Researcher: The target is a YdhG-like domain-containing protein from Hyphomonadaceae, possibly just one domain of it, and the binder is an 88-residue minibinder.

Target sequence: MPLPKAVAGYFDKLEGPMKAVAIRLSEAVYERGPHLKATYAWGQPCWIGNERVVSIMAHARHCNLQLWSGARMAEQYFGRIEGSGKMLRHVKVRSPDEIDDELIDIIDRAIQLDQDAPVRVR

Starting binder: MNPKEKKKKREELLYKIVKEIVKPYEEMGKTAKDFYIENTEDELYEIAKKYAKKYAKELEKVGVDPENTLEQAMLIINALEDYIKEQQ

Folding the sequences together gives this model.
Amino acid sequence: MPLPKAVAGYFDKLEGPMKAVAIRLSEAVYERGPHLKATYAWGQPCWIGNERVVSIMAHARHCNLQLWSGARMAEQYFGRIEGSGKMLRHVKVRSPDEIDDELIDIIDRAIQLDQDAPVRVR
Amino acid sequence: MNPKEKKKKREELLYKIVKEIVKPYEEMGKTAKDFYIENTEDELYEIAKKYAKKYAKELEKVGVDPENTLEQAMLIINALEDYIKEQQ
């Protein structure tokens, strides 16, 4: 998967078991939204369609799939989408097995919301 | 603390943090809007992240996830935006 240098550098510098999870998440994002542009912003990889769609940040024991339109979709996923921001929400991903059909549907929904009604920031 | 009270306390804390962030600018005779405009998105993120770390325990007490630094920073930035709107 071809990534801009700054984004590739983020993943390359990761250590520990969450590196593989973060890379698998980025591959899932690319597979579902190959039109999305990967960039480095807000201290982490960010995928942009019409506006910001998702970001990925790895922590020691989980990754966050950040959903820039997450509030508009959170009720549809039975508590899997977490967070208390006005629009930003996230899904915690702790293993490759959690990149399941529901997470793929979450990614697809985030992409569709960007196509239908992109969220402007600033 | 019930959800409504927790949300109110969170908003009060976020405004306290915002006022602290903009105070040096306002003391120079500039506005919170000037501060917001004169910083890039990444600069605002780094400033907001610094203050989220300073107030990490207080933010956790009012329901802010201590492990999501982007969410913490965006809560502060959104509160700054609200603060600016209230001044207009």

What does the site look like?

Modeller: It combines target strand residues, including Gln44, Met57, Gln66 and His90, with loops carrying Trp42, Arg52, Trp68, Lys86, Leu88 and Arg122. All structures and binding effects discussed here are computed, not measured.

Researcher: Take E71L. The binder's Glu71, in helix 4, lies against target Gly83 and hydrogen-bonds to Ser84, including its backbone.

Modeller: Predicted affinity decreases, and no reliable binding arrangement emerges. Leucine cannot make those side-chain hydrogen bonds, which may matter beside this polar loop. The starting design stays as the incumbent, the best so far.

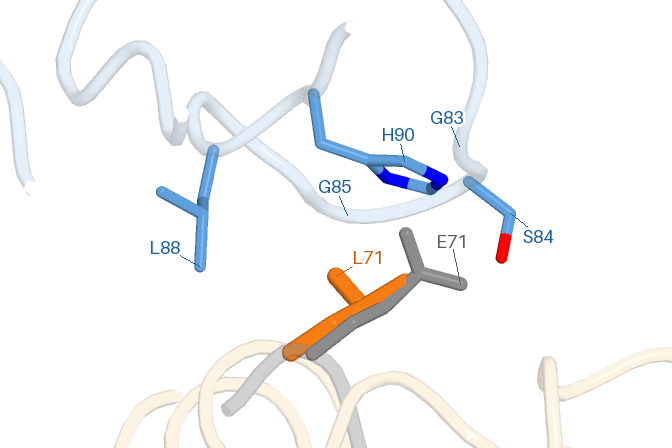
E71L near target Gly83, Ser84 and His90, with the old side chain gray, the new one orange and target residues blue. In every panel, a dashed line is a polar contact in that particular model; the discussion ignores those that don't recur across predictions.

Researcher: What about N68D+D82E? The binder's loop residue Asn68 hydrogen-bonds to target Gln66 and His90, and Asp82 in helix 4 forms a salt bridge with target Lys86.

Modeller: The pair is predicted to be neutral and is not kept. Asp68 retains target His90 and exchanges Gln66 for Asn64, while Glu82 only grazes Lys86. The binder's Asp65 also loses its bond to His90. These polar contacts seem to allow some rearrangement.

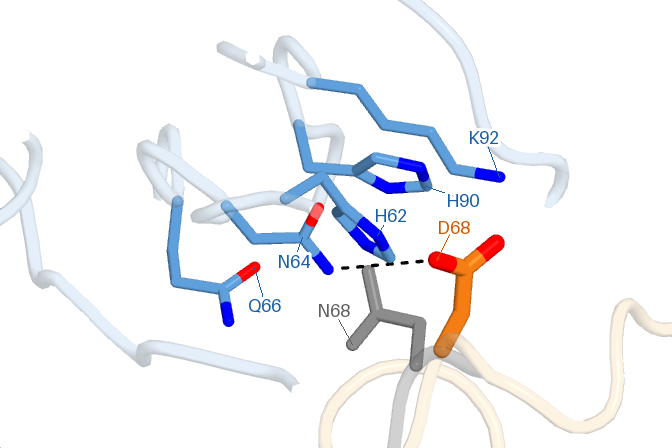
N68D with target Asn64, Gln66 and His90.

Researcher: And Y45H+L70N? In binder helix 3, Tyr45 rests on target Trp42 and hydrogen-bonds to its backbone. Leu70, in helix 4, sits among target Trp42, Gln66, Trp68 and Leu88.

Modeller: Predicted binding is greatly reduced, with no dependable placement of the binder. Both replacements probably remove nonpolar surface from around the target's Trp42, though their effects cannot be separated.

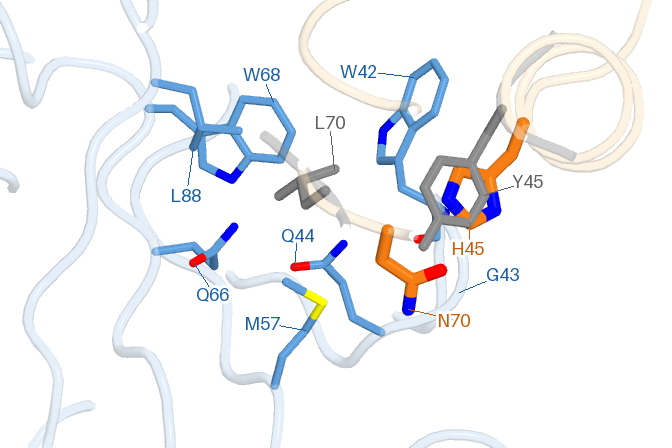
Y45H+L70N with target Trp42, Gln66, Trp68 and Leu88.

Researcher: How does E41D fare? The binder's Glu41, in helix 3, touches target Trp42 and Arg122 and pairs with Arg52.

Modeller: The modelled interface improves, making this candidate the incumbent. Asp41 keeps those partners and adds a salt bridge to target Arg122, which the binder's Leu44 now touches too. The shorter side chain may place its charge well between the arginines, although the binder's Glu71 loses its bond to the backbone of target Ser84.

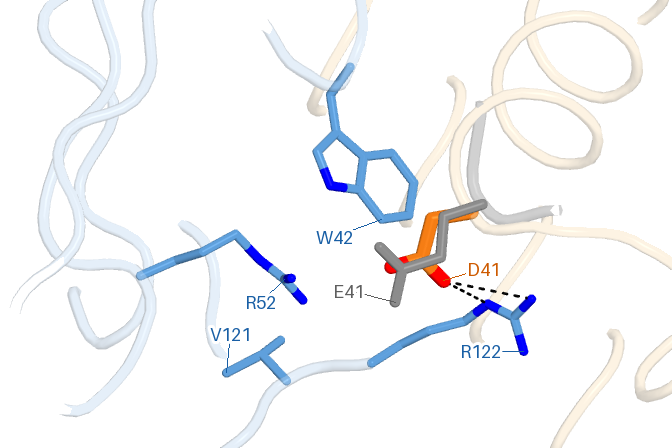
E41D with target Trp42, Arg52 and Arg122.

Researcher: Consider L70S. In the incumbent, Leu70 contacts target Trp42, Gln44, Gln66, Trp68 and Leu88.

Modeller: Predicted affinity decreases sharply. Ser70 touches target Met57 and hydrogen-bonds to His59, Asn64 and Gln66, but leaves the tryptophans and Leu88. The new bonds apparently cannot repay the lost hydrophobic burial.

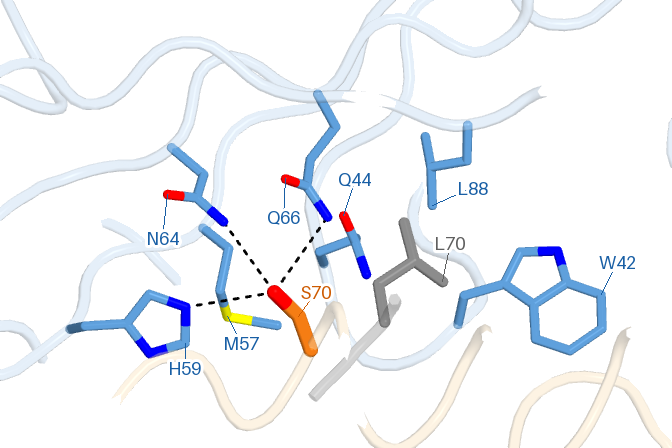
L70S with target Trp42, Met57, His59, Asn64 and Gln66.

Researcher: What of L70F+I77L? Leu70 occupies that same pocket, and the binder's Ile77, further along helix 4, leans on target Trp42.

Modeller: This is expected to reduce affinity. Phe70 keeps most of leucine's neighbours, trading target Gln44 for Met57, and Leu77 still reaches Trp42. The binder's Asn68 loses its bond to target Gln66. The larger ring may disturb the fit, but I77L could also contribute.

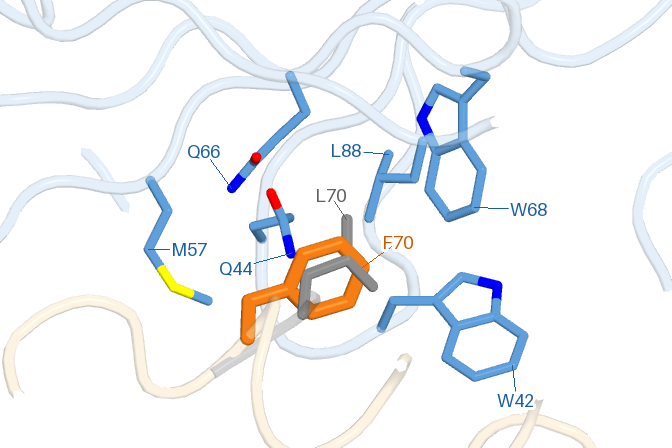
L70F with target Trp42, Gln44, Met57 and Trp68.

Researcher: Suppose we take Y45Q+N68D. The binder's Tyr45 covers target Trp42 and Gly43, while Asn68 bonds to target Gln66 and His90.

Modeller: The modelled interface deteriorates badly. Gln45 touches only target Trp42, and Asp68 bonds only to Asn64. The binder's Asp41 gains target Arg120 but loses Trp42 and Arg52. Since N68D appeared earlier in a neutral pair, I suspect the missing tyrosine ring, without being able to isolate it.

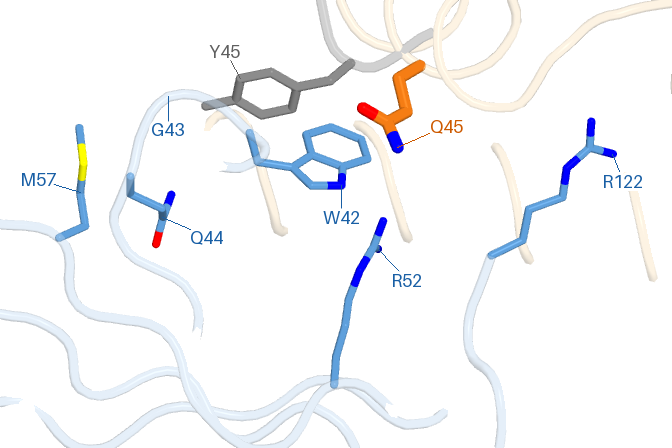
Y45Q with target Trp42, Gly43 and Arg52.

Researcher: How about N39T+D41E+E71Y? The binder's loop residue Asn39 has a backbone hydrogen bond with target Arg122, and Asp41 bridges target Arg52 and Arg122. Glu71 touches target Gly83 and bonds to His90.

Modeller: The combination is predicted to be strongly deleterious, and the binder's position becomes uncertain. The starting design docked with Glu41, so suspicion falls more on the other replacements. As with E71L, a carboxylate disappears from position 71, but N39T may matter too.

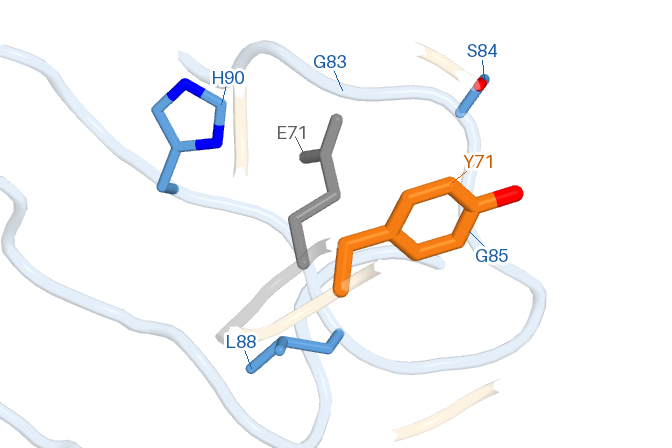
E71Y with target Gly83, Ser84 and His90.

Researcher: And L44V alone? The binder's Leu44, in helix 3, lies against target Arg122.

Modeller: Predicted binding is much reduced, with no trustworthy complex. That contact hardly explains so large an effect. Valine is shorter and, being beta-branched, less suited to helices, so it might unsettle the helix presenting the binder's Asp41 and Tyr45.

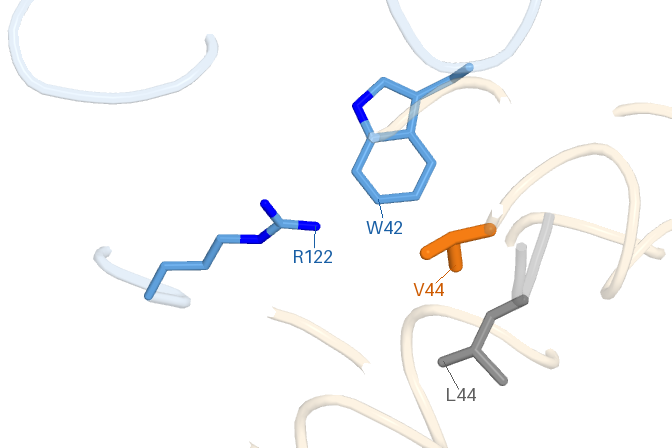
L44V with target Trp42 and Arg122.

Researcher: What does L70K do? It replaces the binder's leucine beside target Trp42, Trp68 and Leu88.

Modeller: It is expected to reduce affinity substantially. The binder shifts, leaving Lys70 against only target Met57. The binder's Tyr36 finds new partners, but its Asp41 and Asp65 lose salt bridges to target Arg52 and Lys92, respectively. Burying a charge in this largely hydrophobic pocket is probably too costly.

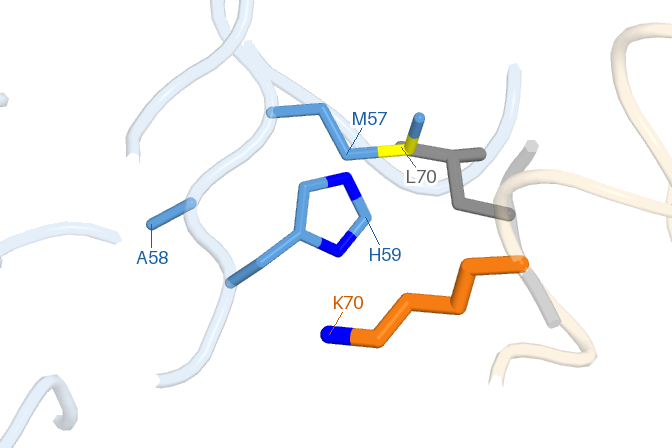
L70K with target Met57, Ala58 and His59, the old binder superimposed on the new pose.

Researcher: Take D65Y. Asp65, in a binder loop, forms a salt bridge with target Lys92.

Modeller: Predicted affinity decreases. Tyr65 finds no lasting partner on the target, so the ring seems to give up a charge pair for little return.

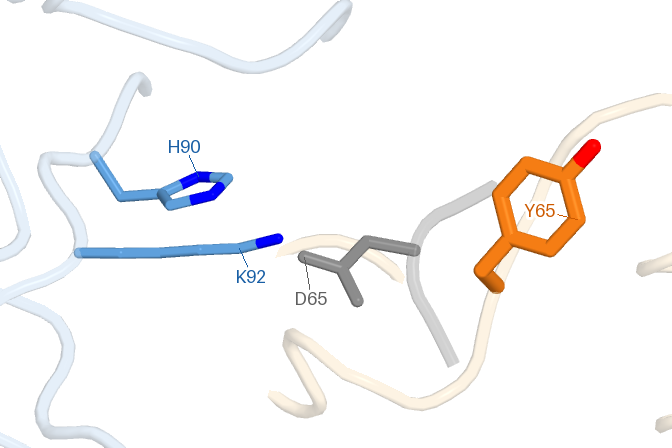
D65Y with target His90 and Lys92.

Researcher: And D65Q+L70F+N78Y? On the binder, Asp65 pairs with target Lys92, Leu70 fills the pocket by target Trp42, and Asn78 in helix 4 rests against target Lys86.

Modeller: The modelled interface deteriorates. Gln65 scarcely reaches target Lys92, Phe70 gains Met57 but loses Trp42 and Gln44, and Tyr78 only brushes Trp68 and Arg122. The binder's Asn68 also loses its hydrogen bonds to the target. Any of these replacements could be responsible.

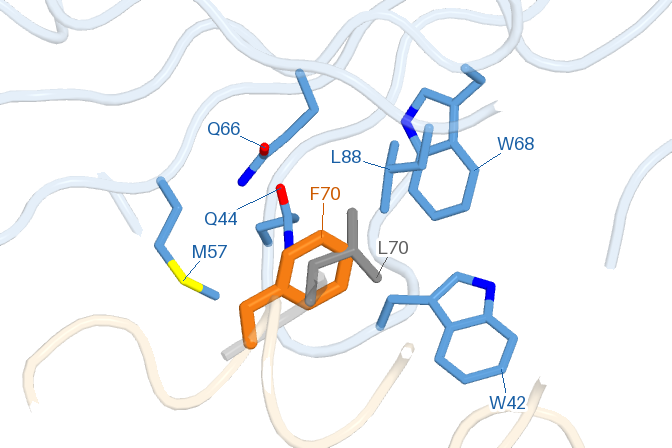
L70F with target Trp42, Met57, Gln66 and Trp68.

Researcher: What about E81D? The binder's Glu81, in helix 4, makes only glancing contact with target Arg122.

Modeller: That replacement is predicted to be deleterious. Asp81 has no consistent target contact, and the binder's Asp65 now sits near the like-charged target Glu82. Glutamate's reach may help, but the contacts offer only a weak explanation.

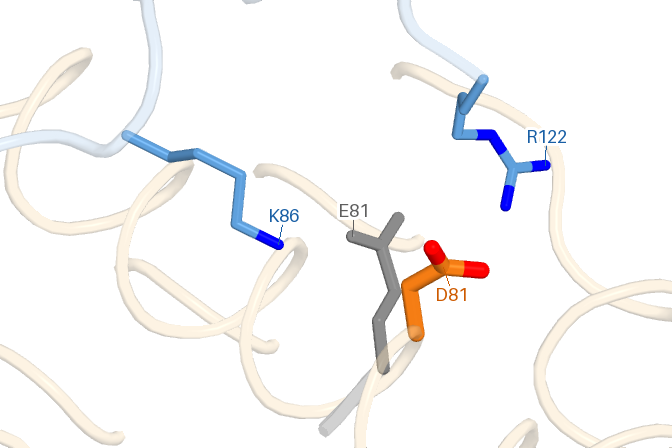
E81D with target Lys86 and Arg122.

Researcher: Consider Y36W+D41Q. Tyr36, in binder helix 2, lies on target Arg122, and Asp41 forms salt bridges with both that residue and target Arg52.

Modeller: Predicted affinity decreases steeply. Trp36 keeps the contact with Arg122 and adds a backbone hydrogen bond. Gln41 still touches target Trp42 and Arg122 but forms no salt bridge, and the binder's Ile77 leaves Trp42. Lost charge is the likelier cause, though the bulkier tryptophan is not cleared.

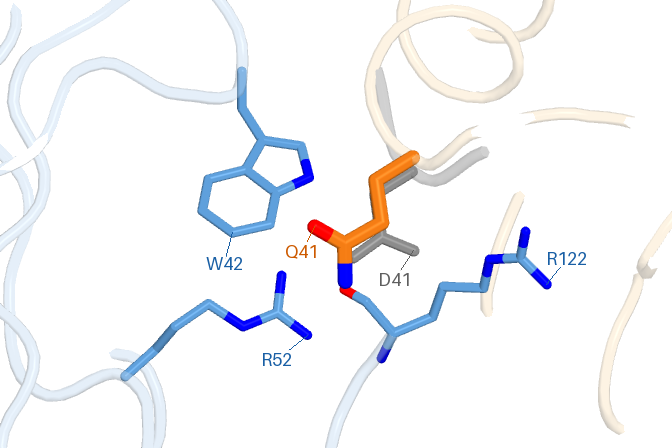
D41Q with target Trp42, Arg52 and Arg122.

Researcher: How does K50E+N78D compare? The binder's Lys50, in helix 3, has no regular target contact, and Asn78 touches target Lys86.

Modeller: The pair is predicted to be beneficial, and this candidate becomes the incumbent. Asp78 stays against Lys86 and adds a hydrogen bond to its backbone, while Glu50 remains out of contact. Both replacements make the binder more negative, which may suit a site rich in lysine and arginine, so neither earns sole credit.

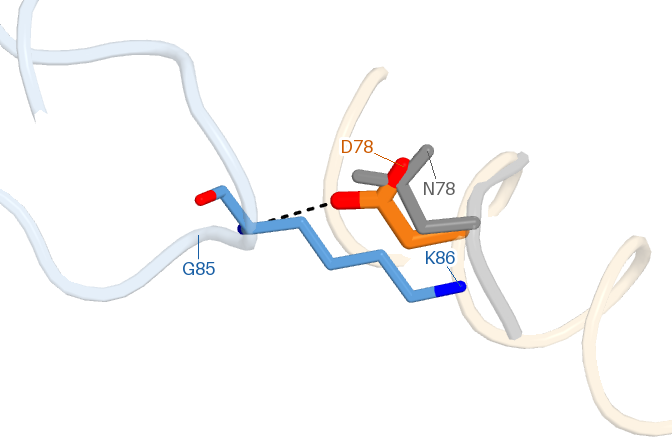
N78D with target Gly85 and Lys86.

Researcher: And Y15K+D41E+Q72F? Neither Tyr15 in binder helix 1 nor Gln72 in helix 4 steadily touches the target. Asp41 lies on target Trp42 and pairs with Arg52 and Arg122.

Modeller: Predicted binding is improved, so all three pass into the incumbent. Lys15 and Phe72 make no steady target contact either. Glu41 keeps the salt bridge to target Arg52, gives up that to Arg122 and reaches Val121. The binder's Ala73 now meets target Trp42, and its Met74 gains Trp68 and Val121, while Leu44 leaves Arg122. Helix 4 may be better seated. Aspartate was favored at position 41 earlier, so either context matters or the other replacements supply the gain.

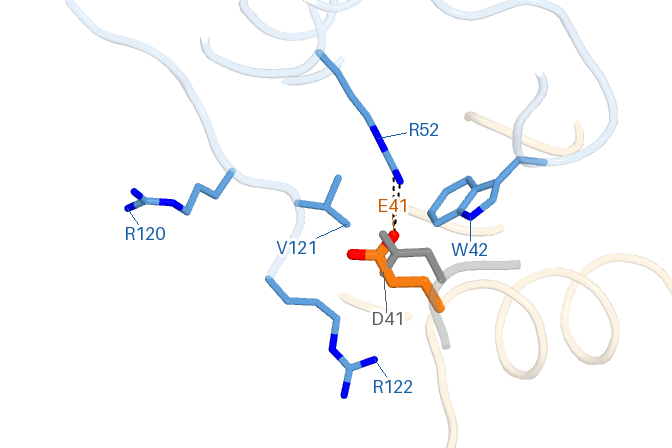
D41E with target Trp42, Arg52, Val121 and Arg122.

Researcher: What about E67P+M74S? The binder's loop residue Glu67 skims target Met57 and His59. Met74 nestles among target Trp42, Trp68, Leu88 and Val121.

Modeller: The modelled interface deteriorates severely, and the incumbent stands. Pro67 grazes target His59, and Ser74 retains only Leu88. The binder's Ala73 and Ile77 lose target Trp42, and Tyr45 loses its bond to that residue's backbone. Serine probably leaves the hydrophobic patch underfilled, although proline could also distort the loop.

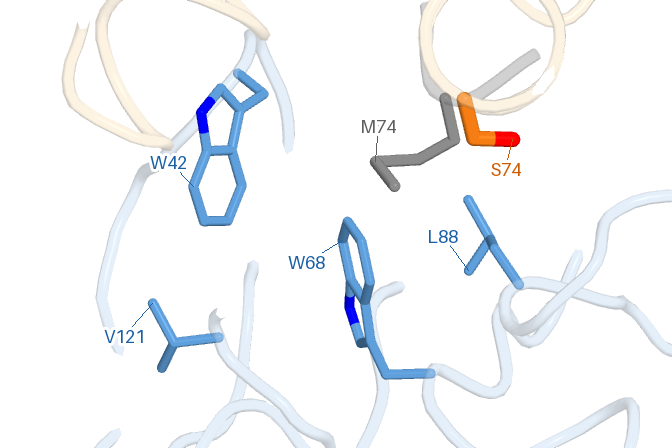
M74S with target Trp42, Trp68, Leu88 and Val121.

Researcher: Which design comes out best overall?

Modeller: The one carrying Y15K+K50E+Q72F+N78D, with position 41 back at glutamate. Its predicted binding is greatly improved over the start, and its interface is modelled with confidence.

Final binder: MNPKEKKKKREELLKKIVKEIVKPYEEMGKTAKDFYIENTEDELYEIAKEYAKKYAKELEKVGVDPENTLEFAMLIIDALEDYIKEQQ

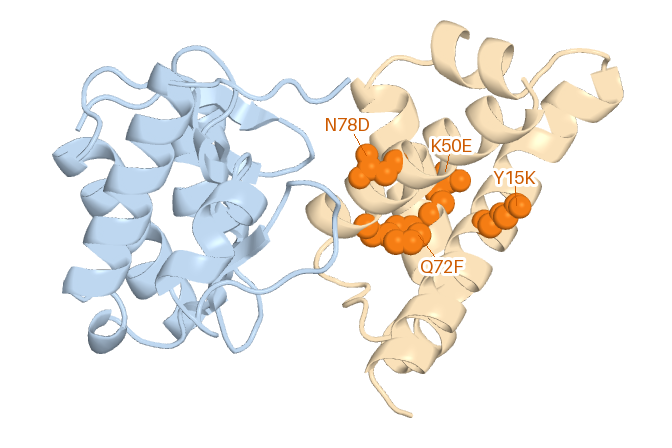
The final complex, with the target pale blue, the binder pale orange and side chains that differ from the start as orange spheres.

Researcher: So what does this target want from a binder?

Modeller: The predictions favor a hydrophobic centre around target Trp42, Trp68 and Leu88. The binder supplies it with Leu70 and Met74, supported by Ala73, Ile77 and Tyr45, which also hydrogen-bonds to the Trp42 backbone. Leucine at 70 is the clearest preference, since serine and lysine each do badly alone and both candidates with phenylalanine fall behind.

Around that centre, they favor acidic binder residues facing the target's positive charges: aspartate or glutamate at 41 for Arg52, and Asp78 and Asp82 by Lys86. The binder's Tyr36 and Asn39 hold target Arg122, and Asn68 bonds to target Gln66.

They argue against making the centre smaller or more polar, or removing the charge at binder position 41. Leu44, Asp65, Glu71 and Glu81 are also best left in the binder: single replacements at each lower predicted affinity, even though none is among the final design's main contacts.